# Mutating a minibinder against high-potential iron-sulfur protein

The target was a high-potential iron-sulfur protein from Gammaproteobacteria.

Target sequence: MSNLDRRTFFKISAGTVIGITAGGVSLSALAAEKLKLDDPLAAAMRYTHKSEVEGQICGNCNLIQGEDGQEWRPCAIFPGKLVANEGWCAAWVKKIAA

Starting binder: SPMKEKALKELRDYLASLKKLRAKTKAEMLKVVKKAAANAKSMSKEGLKKARATIMGYVDDLNALVDEQEDVQDEIAALEAQ

This is the structural model for those sequences.
Amino acid sequence: MSNLDRRTFFKISAGTVIGITAGGVSLSALAAEKLKLDDPLAAAMRYTHKSEVEGQICGNCNLIQGEDGQEWRPCAIFPGKLVANEGWCAAWVKKIAA
Amino acid sequence: SPMKEKALKELRDYLASLKKLRAKTKAEMLKVVKKAAANAKSMSKEGLKKARATIMGYVDDLNALVDEQEDVQDEIAALEAQ
Repeated sequence: MSNLDRRTFFKISAGTVIGITAGGVSLSALAAEKLKLDDPLAAAMRYTHKSEVEGQICGNCNLIQGEDGQEWRPCAIFPGKLVANEGWCAAWVKKIAA
Repeated sequence: SPMKEKALKELRDYLASLKKLRAKTKAEMLKVVKKAAANAKSMSKEGLKKARATIMGYVDDLNALVDEQEDVQDEIAALEAQ
């Protein structure tokens, strides 16, 4: 990383020091790995890669992050992980229709 | 009419309060989620089950708030069409 990039990094870090800033940036999409079914929280939340609940998938959940149309997307329930767009978990929340 | 305008104002004020409550409820749920995610590998099965139950309570609240917000939006639309 260049010296100019380091100065930019420190300015961002100082501006967001109240929370976890270096781990909270959109870098998670580059470093994030696919959520595994044996992950303890995934198992506890009954996560599955393919929904068996009619009308409910990670892709239409209020808690989904990332861009629509991606097969694997970040989810607020599983920080640092990617969920299957066609997946589901017990924390599924309905989106408000636009 | 003055009665229609008063009813619309009350519904719109209520809608705004529902949006704020949804945002607060989501934020509280995500605090619990973040703690559970950070500790999941060291938690007992009973601890994870309790965390799931707490999160599910918030999920139920959020889905109920979404339904209420949609109902209020429909009421506003119906009244505006009169």

Every structure and binding outcome described here was predicted by computer, not measured.

## Step 1: R to E at position 52, V to N at position 66

On the binder's second helix, R52 hydrogen-bonded to the backbone of target A44 and rested on M45, close to the like-charged R46. Binder V66 lay against target K94 and I96.

The double mutant underperformed the starting design in silico, so the start remained the incumbent. E52 formed a salt bridge with R46 but gave up the backbone bond, while N66 hydrogen-bonded to the K94 backbone. These attractive polar contacts may not have repaid what was lost.

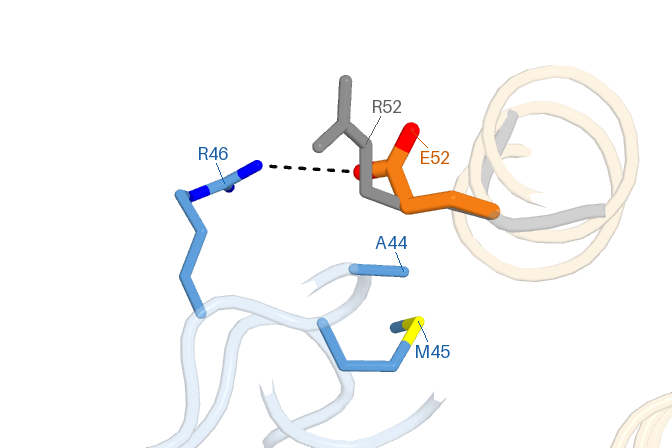
R to E at position 52 near target A44, M45 and R46, with the old side chain gray, the new one orange and the target blue. Only one of the repeated predictions is pictured each time, with dashes for its possible hydrogen bonds; the text counts only contacts that most of the models share.

## Step 2: R to M at position 22, A to V at position 37

In the binder's first helix, R22 leaned on target I96 and A37 on P79.

Computed binding was about level, and the incumbent stayed. M22 only grazed target N62, while V37 kept the proline contact. Both positions seemed tolerant, unless the effects cancelled.

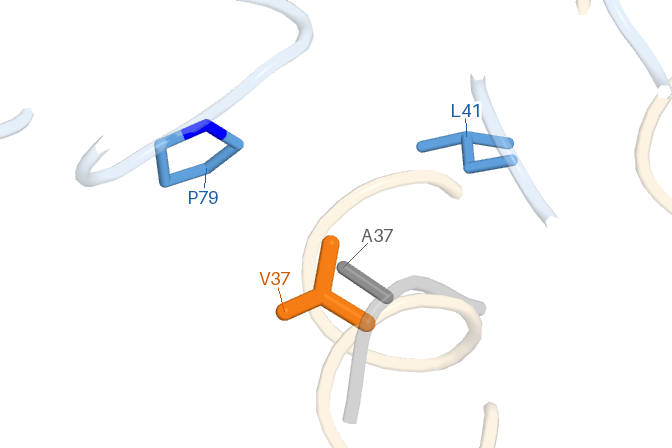
A to V at position 37, with target L41 and P79.

## Step 3: L to R at position 48, L to I at position 62

Both leucines belonged to the second helix, L48 meeting target P40 and A44, and L62 meeting V93.

This variant was predicted to bind far more weakly and was discarded. It had no reliable pose to inspect. Forcing a charge onto a nonpolar patch at position 48 was a plausible cause, though the isoleucine could not be cleared.

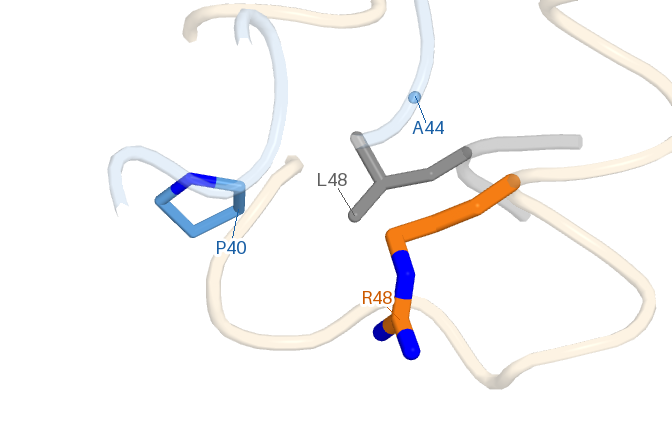
L to R at position 48, with target P40 and A44.

## Step 4: L to A at position 21, D to E at position 71

Neither L21, in the first helix, nor D71, in the second, had a lasting contact with the target.

The pair outperformed the incumbent in silico and replaced it. A21 settled against target A14, and E71 made a salt bridge with R6. A smaller side chain may have let the target's N-terminal segment approach, and a longer acid may have reached its arginine more easily.

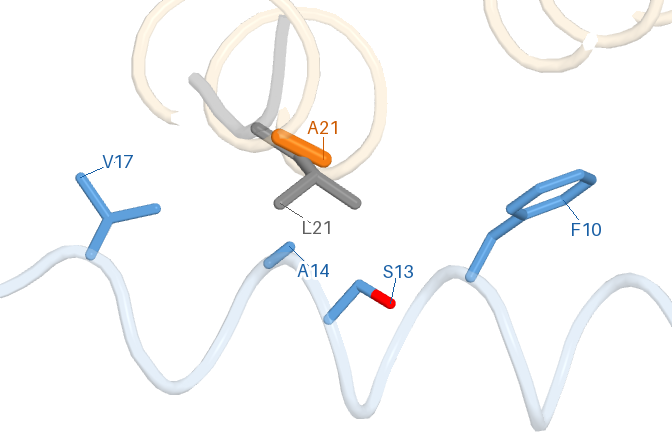
L to A at position 21, with target F10, S13, A14 and V17.

## Step 5: S to D at position 17, A to K at position 27, L to I at position 30

Along the first helix, S17 brushed target A14, A27 brushed target A22, and L30 sat on A76.

Computed binding went down, and the mutations were dropped. D17 and K27 found no stable partners. I30 still met A76, but binder L48 lost target A44, so isoleucine's branching near the backbone may have shifted the fit.

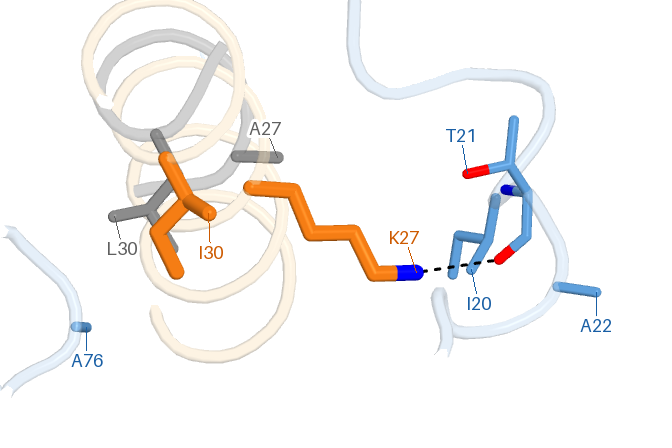
L to I at position 30 and A to K at 27, with target I20, T21, A22 and A76.

## Step 6: R to K at position 22, A to K at position 27, V to N at position 66

Binder R22 and V66 both touched target I96, V66 also met K94, and A27 skimmed target A22.

The result was inferior by the score and was set aside. K22 scarcely reached I96, and K27 engaged nothing. N66 bonded to the K94 backbone, but binder N63 lost its hold on target W92 and V93, perhaps offsetting that gain.

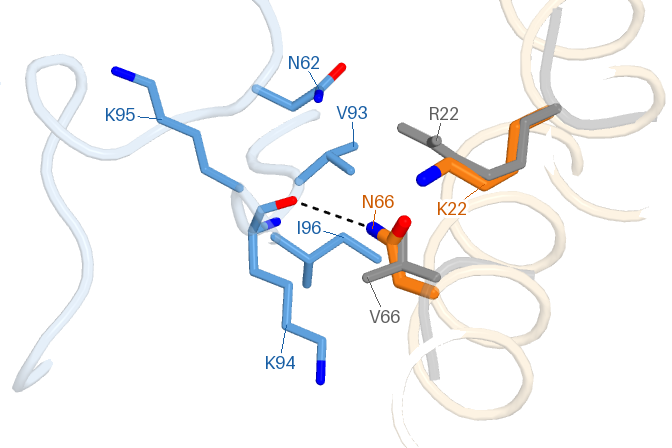
V to N at position 66 and R to K at 22, with target N62 and V93 through I96.

## Step 7: R to E at position 52, I to L at position 55

These second-helix neighbors shared target M45, and R52 also bonded to the A44 backbone.

The mutations were predicted to diminish binding, leaving the incumbent in place. E52 again traded the backbone bond for a salt bridge with R46, and L55 stayed on M45. Leucine's shape may have suited the methionine less well, but its effect was not isolated.

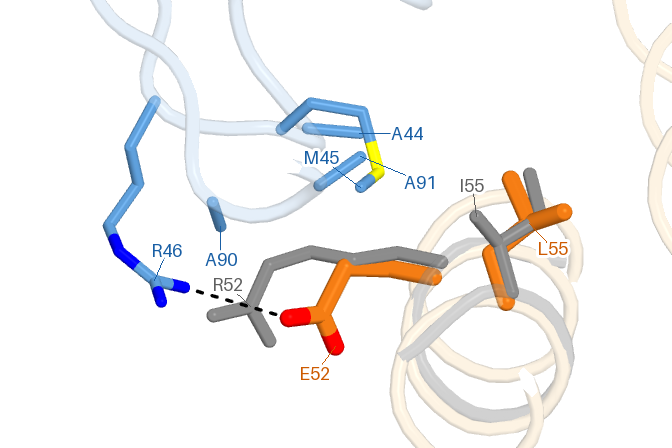
R to E at position 52 and I to L at 55, with target A44, M45, R46, A90 and A91.

## Step 8: L to I at position 30, A to D at position 64

Binder L30 covered target A76, while A64, on the second helix, had only a glancing contact with F10.

This design underperformed in silico and was not kept. I30 retained A76 and D64 had no regular partner, but binder L48 came away from target P40 and A44. The echo of step 5 suggested that isoleucine at 30 disturbed the binder's seating.

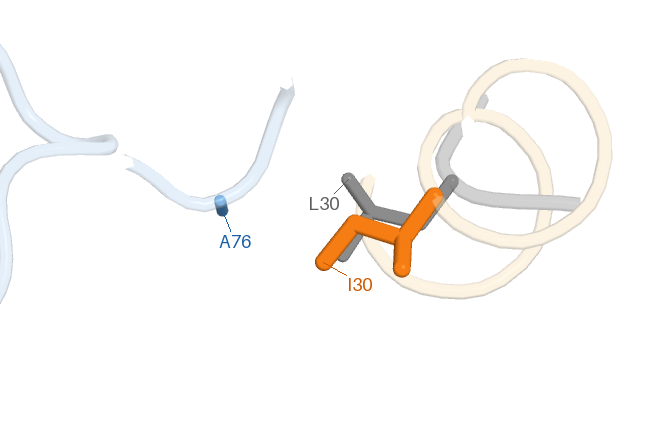
L to I at position 30, with target A76.

## Step 9: R to K at position 22, V to N at position 66

With A27 left alone, this step revisited binder R22, on target I96, and V66, on K94 and I96.

The variant was predicted to bind more weakly and was rejected, so step 6 had not depended on K27 for its decline. N66 again bonded to the K94 backbone as binder N63 lost its bond to W92. The two asparagines may have struggled to engage this loop together.

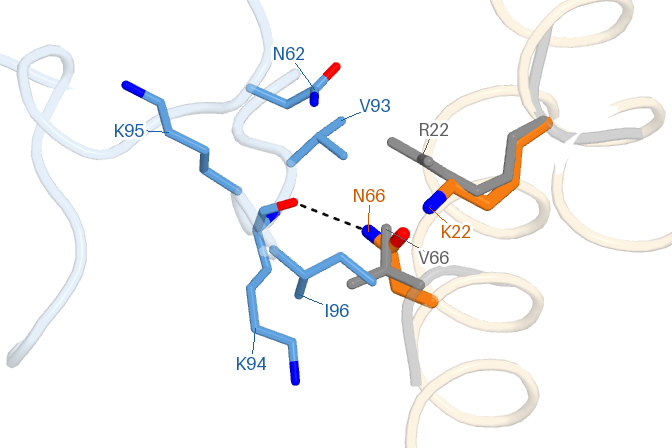
V to N at position 66 and R to K at 22, with target N62, V93, K94, K95 and I96.

## Step 10: Y to A at position 14, K to M at position 24

On the first helix, Y14 lay across target R7, F10 and K11, and K24 touched V17.

Predicted binding hardly moved, and the incumbent held. Neither replacement kept a steady contact. That even a large aromatic ring could go suggested these N-terminal contacts contributed little.

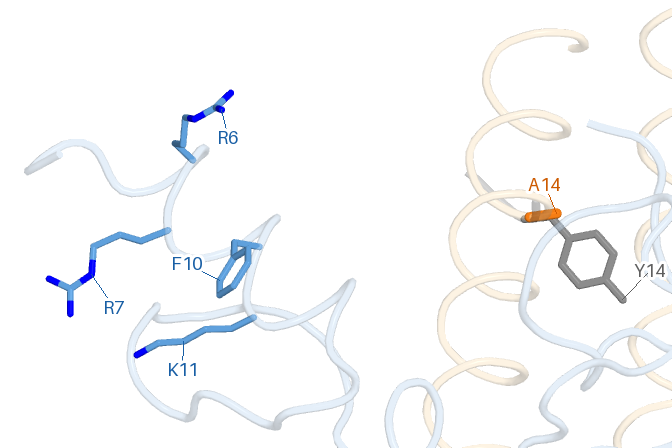
Y to A at position 14, with target R6, R7, F10 and K11.

## Step 11: A to M at position 27, Q to F at position 69

Binder A27 grazed target A22, and Q69, late in the second helix, rested against I96.

Computed binding fell, so neither mutation was retained. M27 reached target I20 and F69 remained on I96. The contacts did not explain the decline, but extra hydrophobic bulk was evidently not enough.

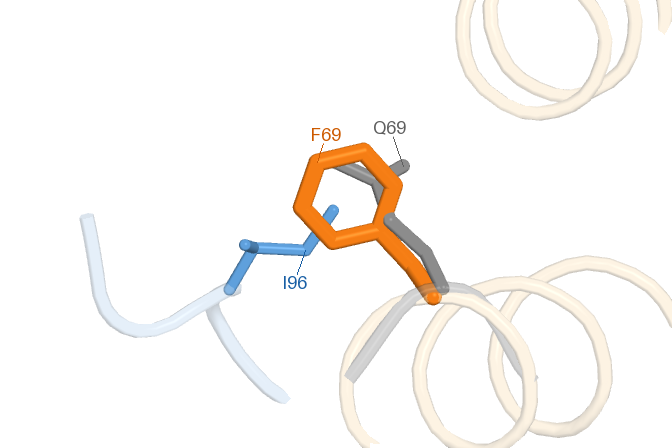
Q to F at position 69, with target I96.

## Step 12: R to E at position 52, N to H at position 63

Binder R52 contacted target A44 and M45 beside the positive R46. N63 bonded to the backbones of target W92 and K94 and touched V93.

Together the mutations were predicted to boost binding, and this became the incumbent. E52 paired with R46. H63 lost the K94 bond but kept the W92 bond, packing against both W92 and V93. Histidine's ring offers a flat surface as well as hydrogen bonding, which probably suited this site. E52's earlier showings pointed toward H63 as the difference, though neither was tested alone.

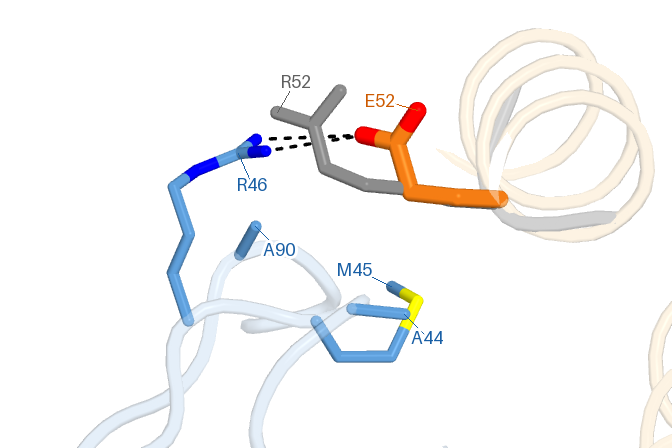
R to E at position 52, with target A44, M45, R46 and A90.

## Step 13: I to L at position 55, V to N at position 66

In the new incumbent, I55 still sat on target M45, and V66 on K94 and I96.

The pair proved inferior by the score and was dropped. L55 kept M45 and N66 made its backbone bond, but binder Q69 and E70 lost their packing on I96 and K94, respectively. Either mutation might have loosened that end of the helix.

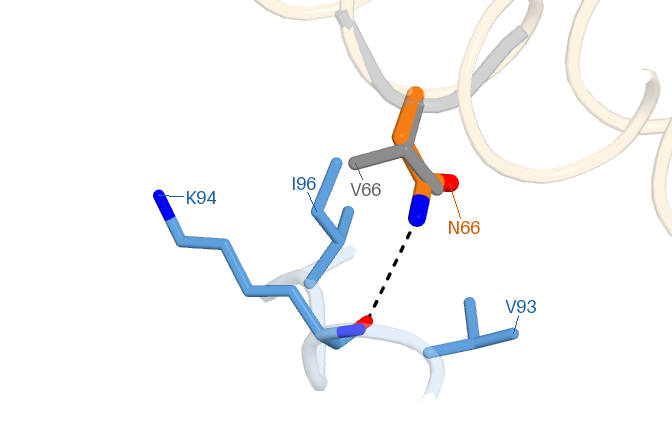
V to N at position 66, with target V93, K94 and I96.

## Step 14: S to D at position 17, A to K at position 27, I to L at position 55

Binder S17 just reached target A14, A27 had no consistent partner, and I55 met M45.

Weaker binding was predicted, and the incumbent stood. D17 touched target K11 and A14, K27 brushed G19 and I20, and L55 stayed on M45. Every variant carrying L55 had now underperformed, hinting that M45 preferred isoleucine, although other mutations always accompanied it.

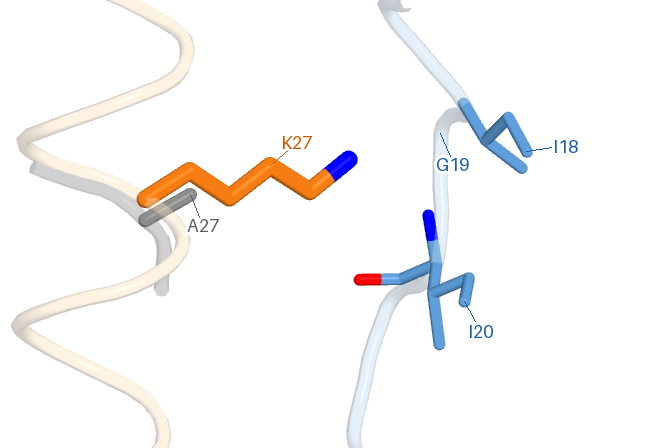
A to K at position 27, with target I18, G19 and I20.

## Step 15: A to R at position 40, L to R at position 62, V to I at position 72

First-helix A40 skimmed target P40 and L41. On the second helix, L62 contacted V93 and V72 grazed R7.

The variant roughly matched the incumbent in silico and did not replace it. R40 formed a salt bridge with target D39 but came near K81, so attraction and repulsion may have balanced. R62 bonded to target N62 and kept V93, its long stem perhaps standing in for leucine. I72 made no lasting contact.

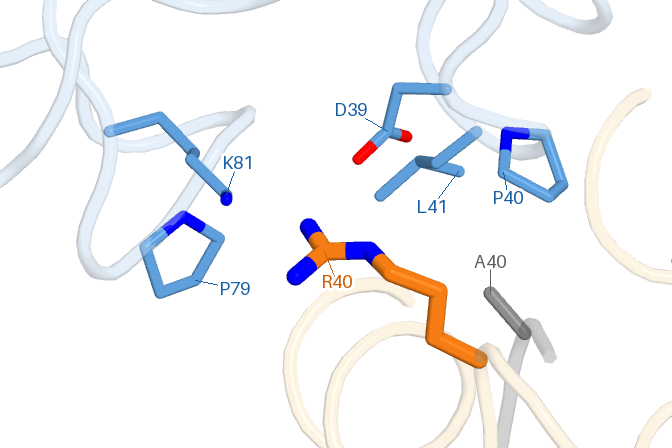
A to R at position 40, with target D39, P40, L41, P79 and K81.

## Step 16: L to N at position 62, Q to I at position 69

Binder L62 and Q69 lay on target V93 and I96, respectively.

Computed binding dropped steeply, and the design was discarded. Both replacements kept their partners, but binder H63 no longer packed on W92. Short, polar asparagine probably covered V93 less well than leucine or arginine, though isoleucine at 69 may have shared the blame.

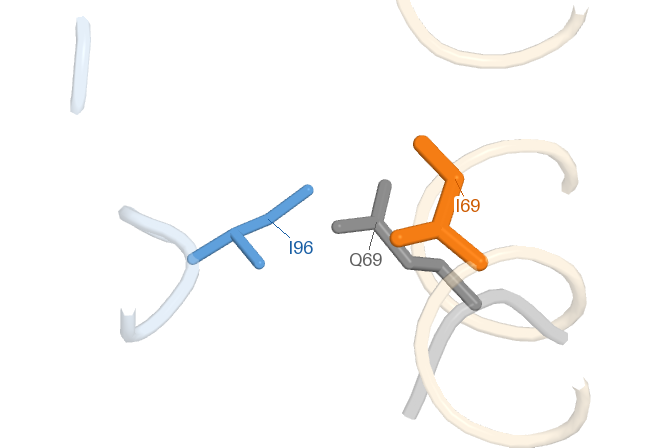
Q to I at position 69, with target I96.

## Step 17: L to F at position 18, A to F at position 21

In the first helix, L18 touched target F10 and A21 touched A14.

The double mutant underperformed in silico and was not carried forward. Neither phenylalanine held a steady contact. The rings may have been too large to nestle against the target's N-terminal segment, consistent with step 4.

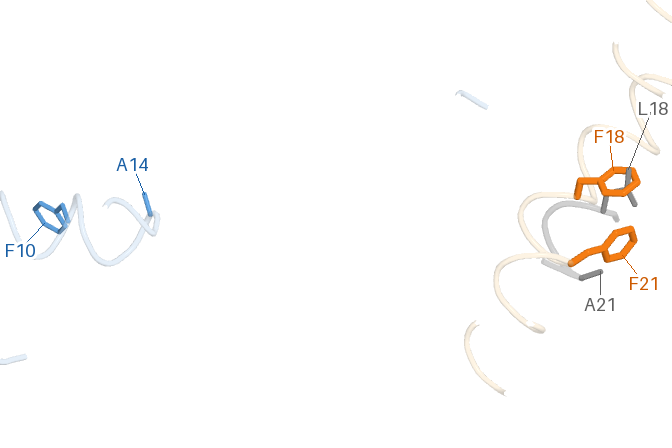
A to F at position 21 and L to F at 18, with target F10 and A14.

## Step 18: K to M at position 24, M to Q at position 29, A to M at position 36

Also in the first helix, K24 brushed target T16 and V17, M29 pressed on L63, and A36 grazed L41.

Predicted binding was essentially unchanged, and the incumbent remained. M24 settled on V17 and M36 on L41, while Q29 nearly lost L63. The new nonpolar contacts may simply have compensated for the weakened one.

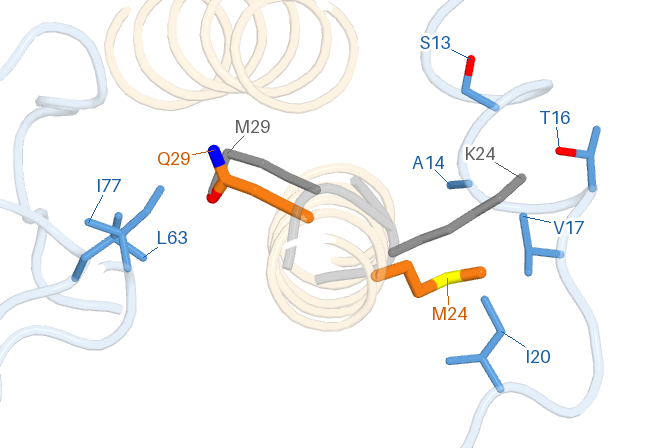
K to M at position 24 and M to Q at 29, with target S13, A14, T16, V17, I20, L63 and I77.

## Step 19: R to K at position 22, A to D at position 64, V to N at position 66

Binder R22 lightly touched target N62 and I96, A64 skimmed F10, and V66 lay against K94 and I96.

This combination was predicted to bind more tightly and became the incumbent. K22 grazed I96, D64 had no stable partner, and N66 bonded to the K94 backbone while keeping I96. Binder K26 also gained a hydrogen bond to target N62.

K22 and N66 had underperformed in step 9, when position 63 was asparagine. Histidine there had vacated the K94 backbone and kept its W92 bond, possibly making N66 more useful. Step 13 showed that this pairing was no guarantee, and D64 or other differences may have mattered.

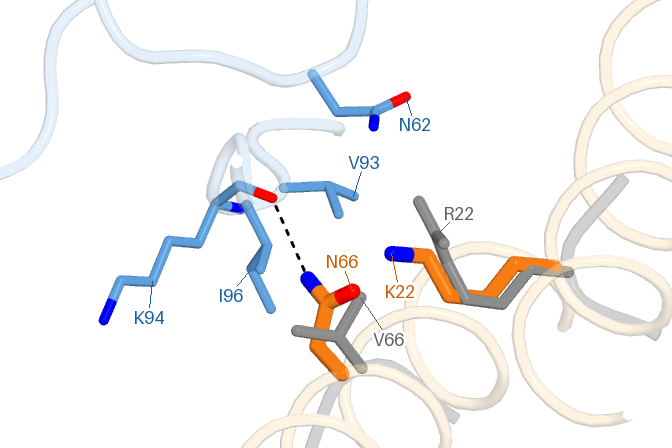
V to N at position 66 and R to K at 22, with target N62, V93, K94 and I96.

## The resulting design

The best design overall came from step 19 and combined its mutations with those of steps 4 and 12. It was predicted to bind far more tightly than the start, with a confidently modelled interface.

Final binder: SPMKEKALKELRDYLASLKKAKAKTKAEMLKVVKKAAANAKSMSKEGLKKAEATIMGYVDDLHDLNDEQEEVQDEIAALEAQ

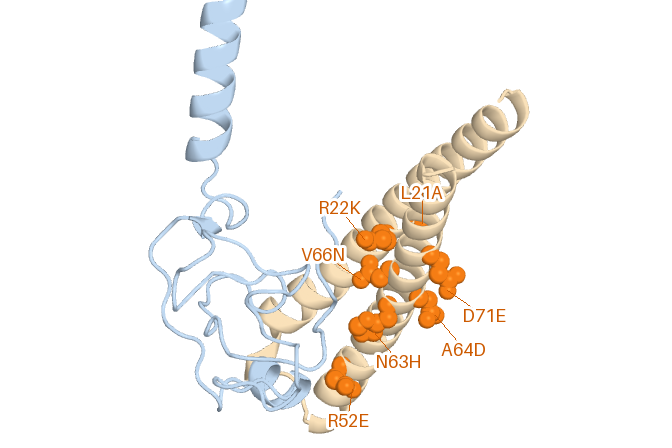
The final complex, with the target pale blue, the binder pale orange and the mutated side chains as orange spheres.

## What this target wants from a binder

The predictions favored two helices presenting a largely nonpolar face. On the first, M29, L30, V33 and A37 covered target L63, A76, I77 and P79, supported by hydrogen bonds from K26 to target N62 and K19 to the A98 backbone. On the second, L48, I55, M56, V59 and L62 met target P40, M45, A90, A91 and V93.

Around that face, the favored combination placed acids at 52 and 70 opposite target R46 and K94. Histidine at 63 and asparagine at 66 engaged the W92 and K94 backbones, with glutamine at 69 against I96. The substitutions at 52 and 66 appeared in improved designs only in particular company.

The predictions argued against arginine at 48, asparagine at 62, isoleucine at 30, leucine at 55, hydrophobic replacements at 69, larger residues at 27 and phenylalanines at 18 and 21. Because mutations always came in groups, each warning is an inference.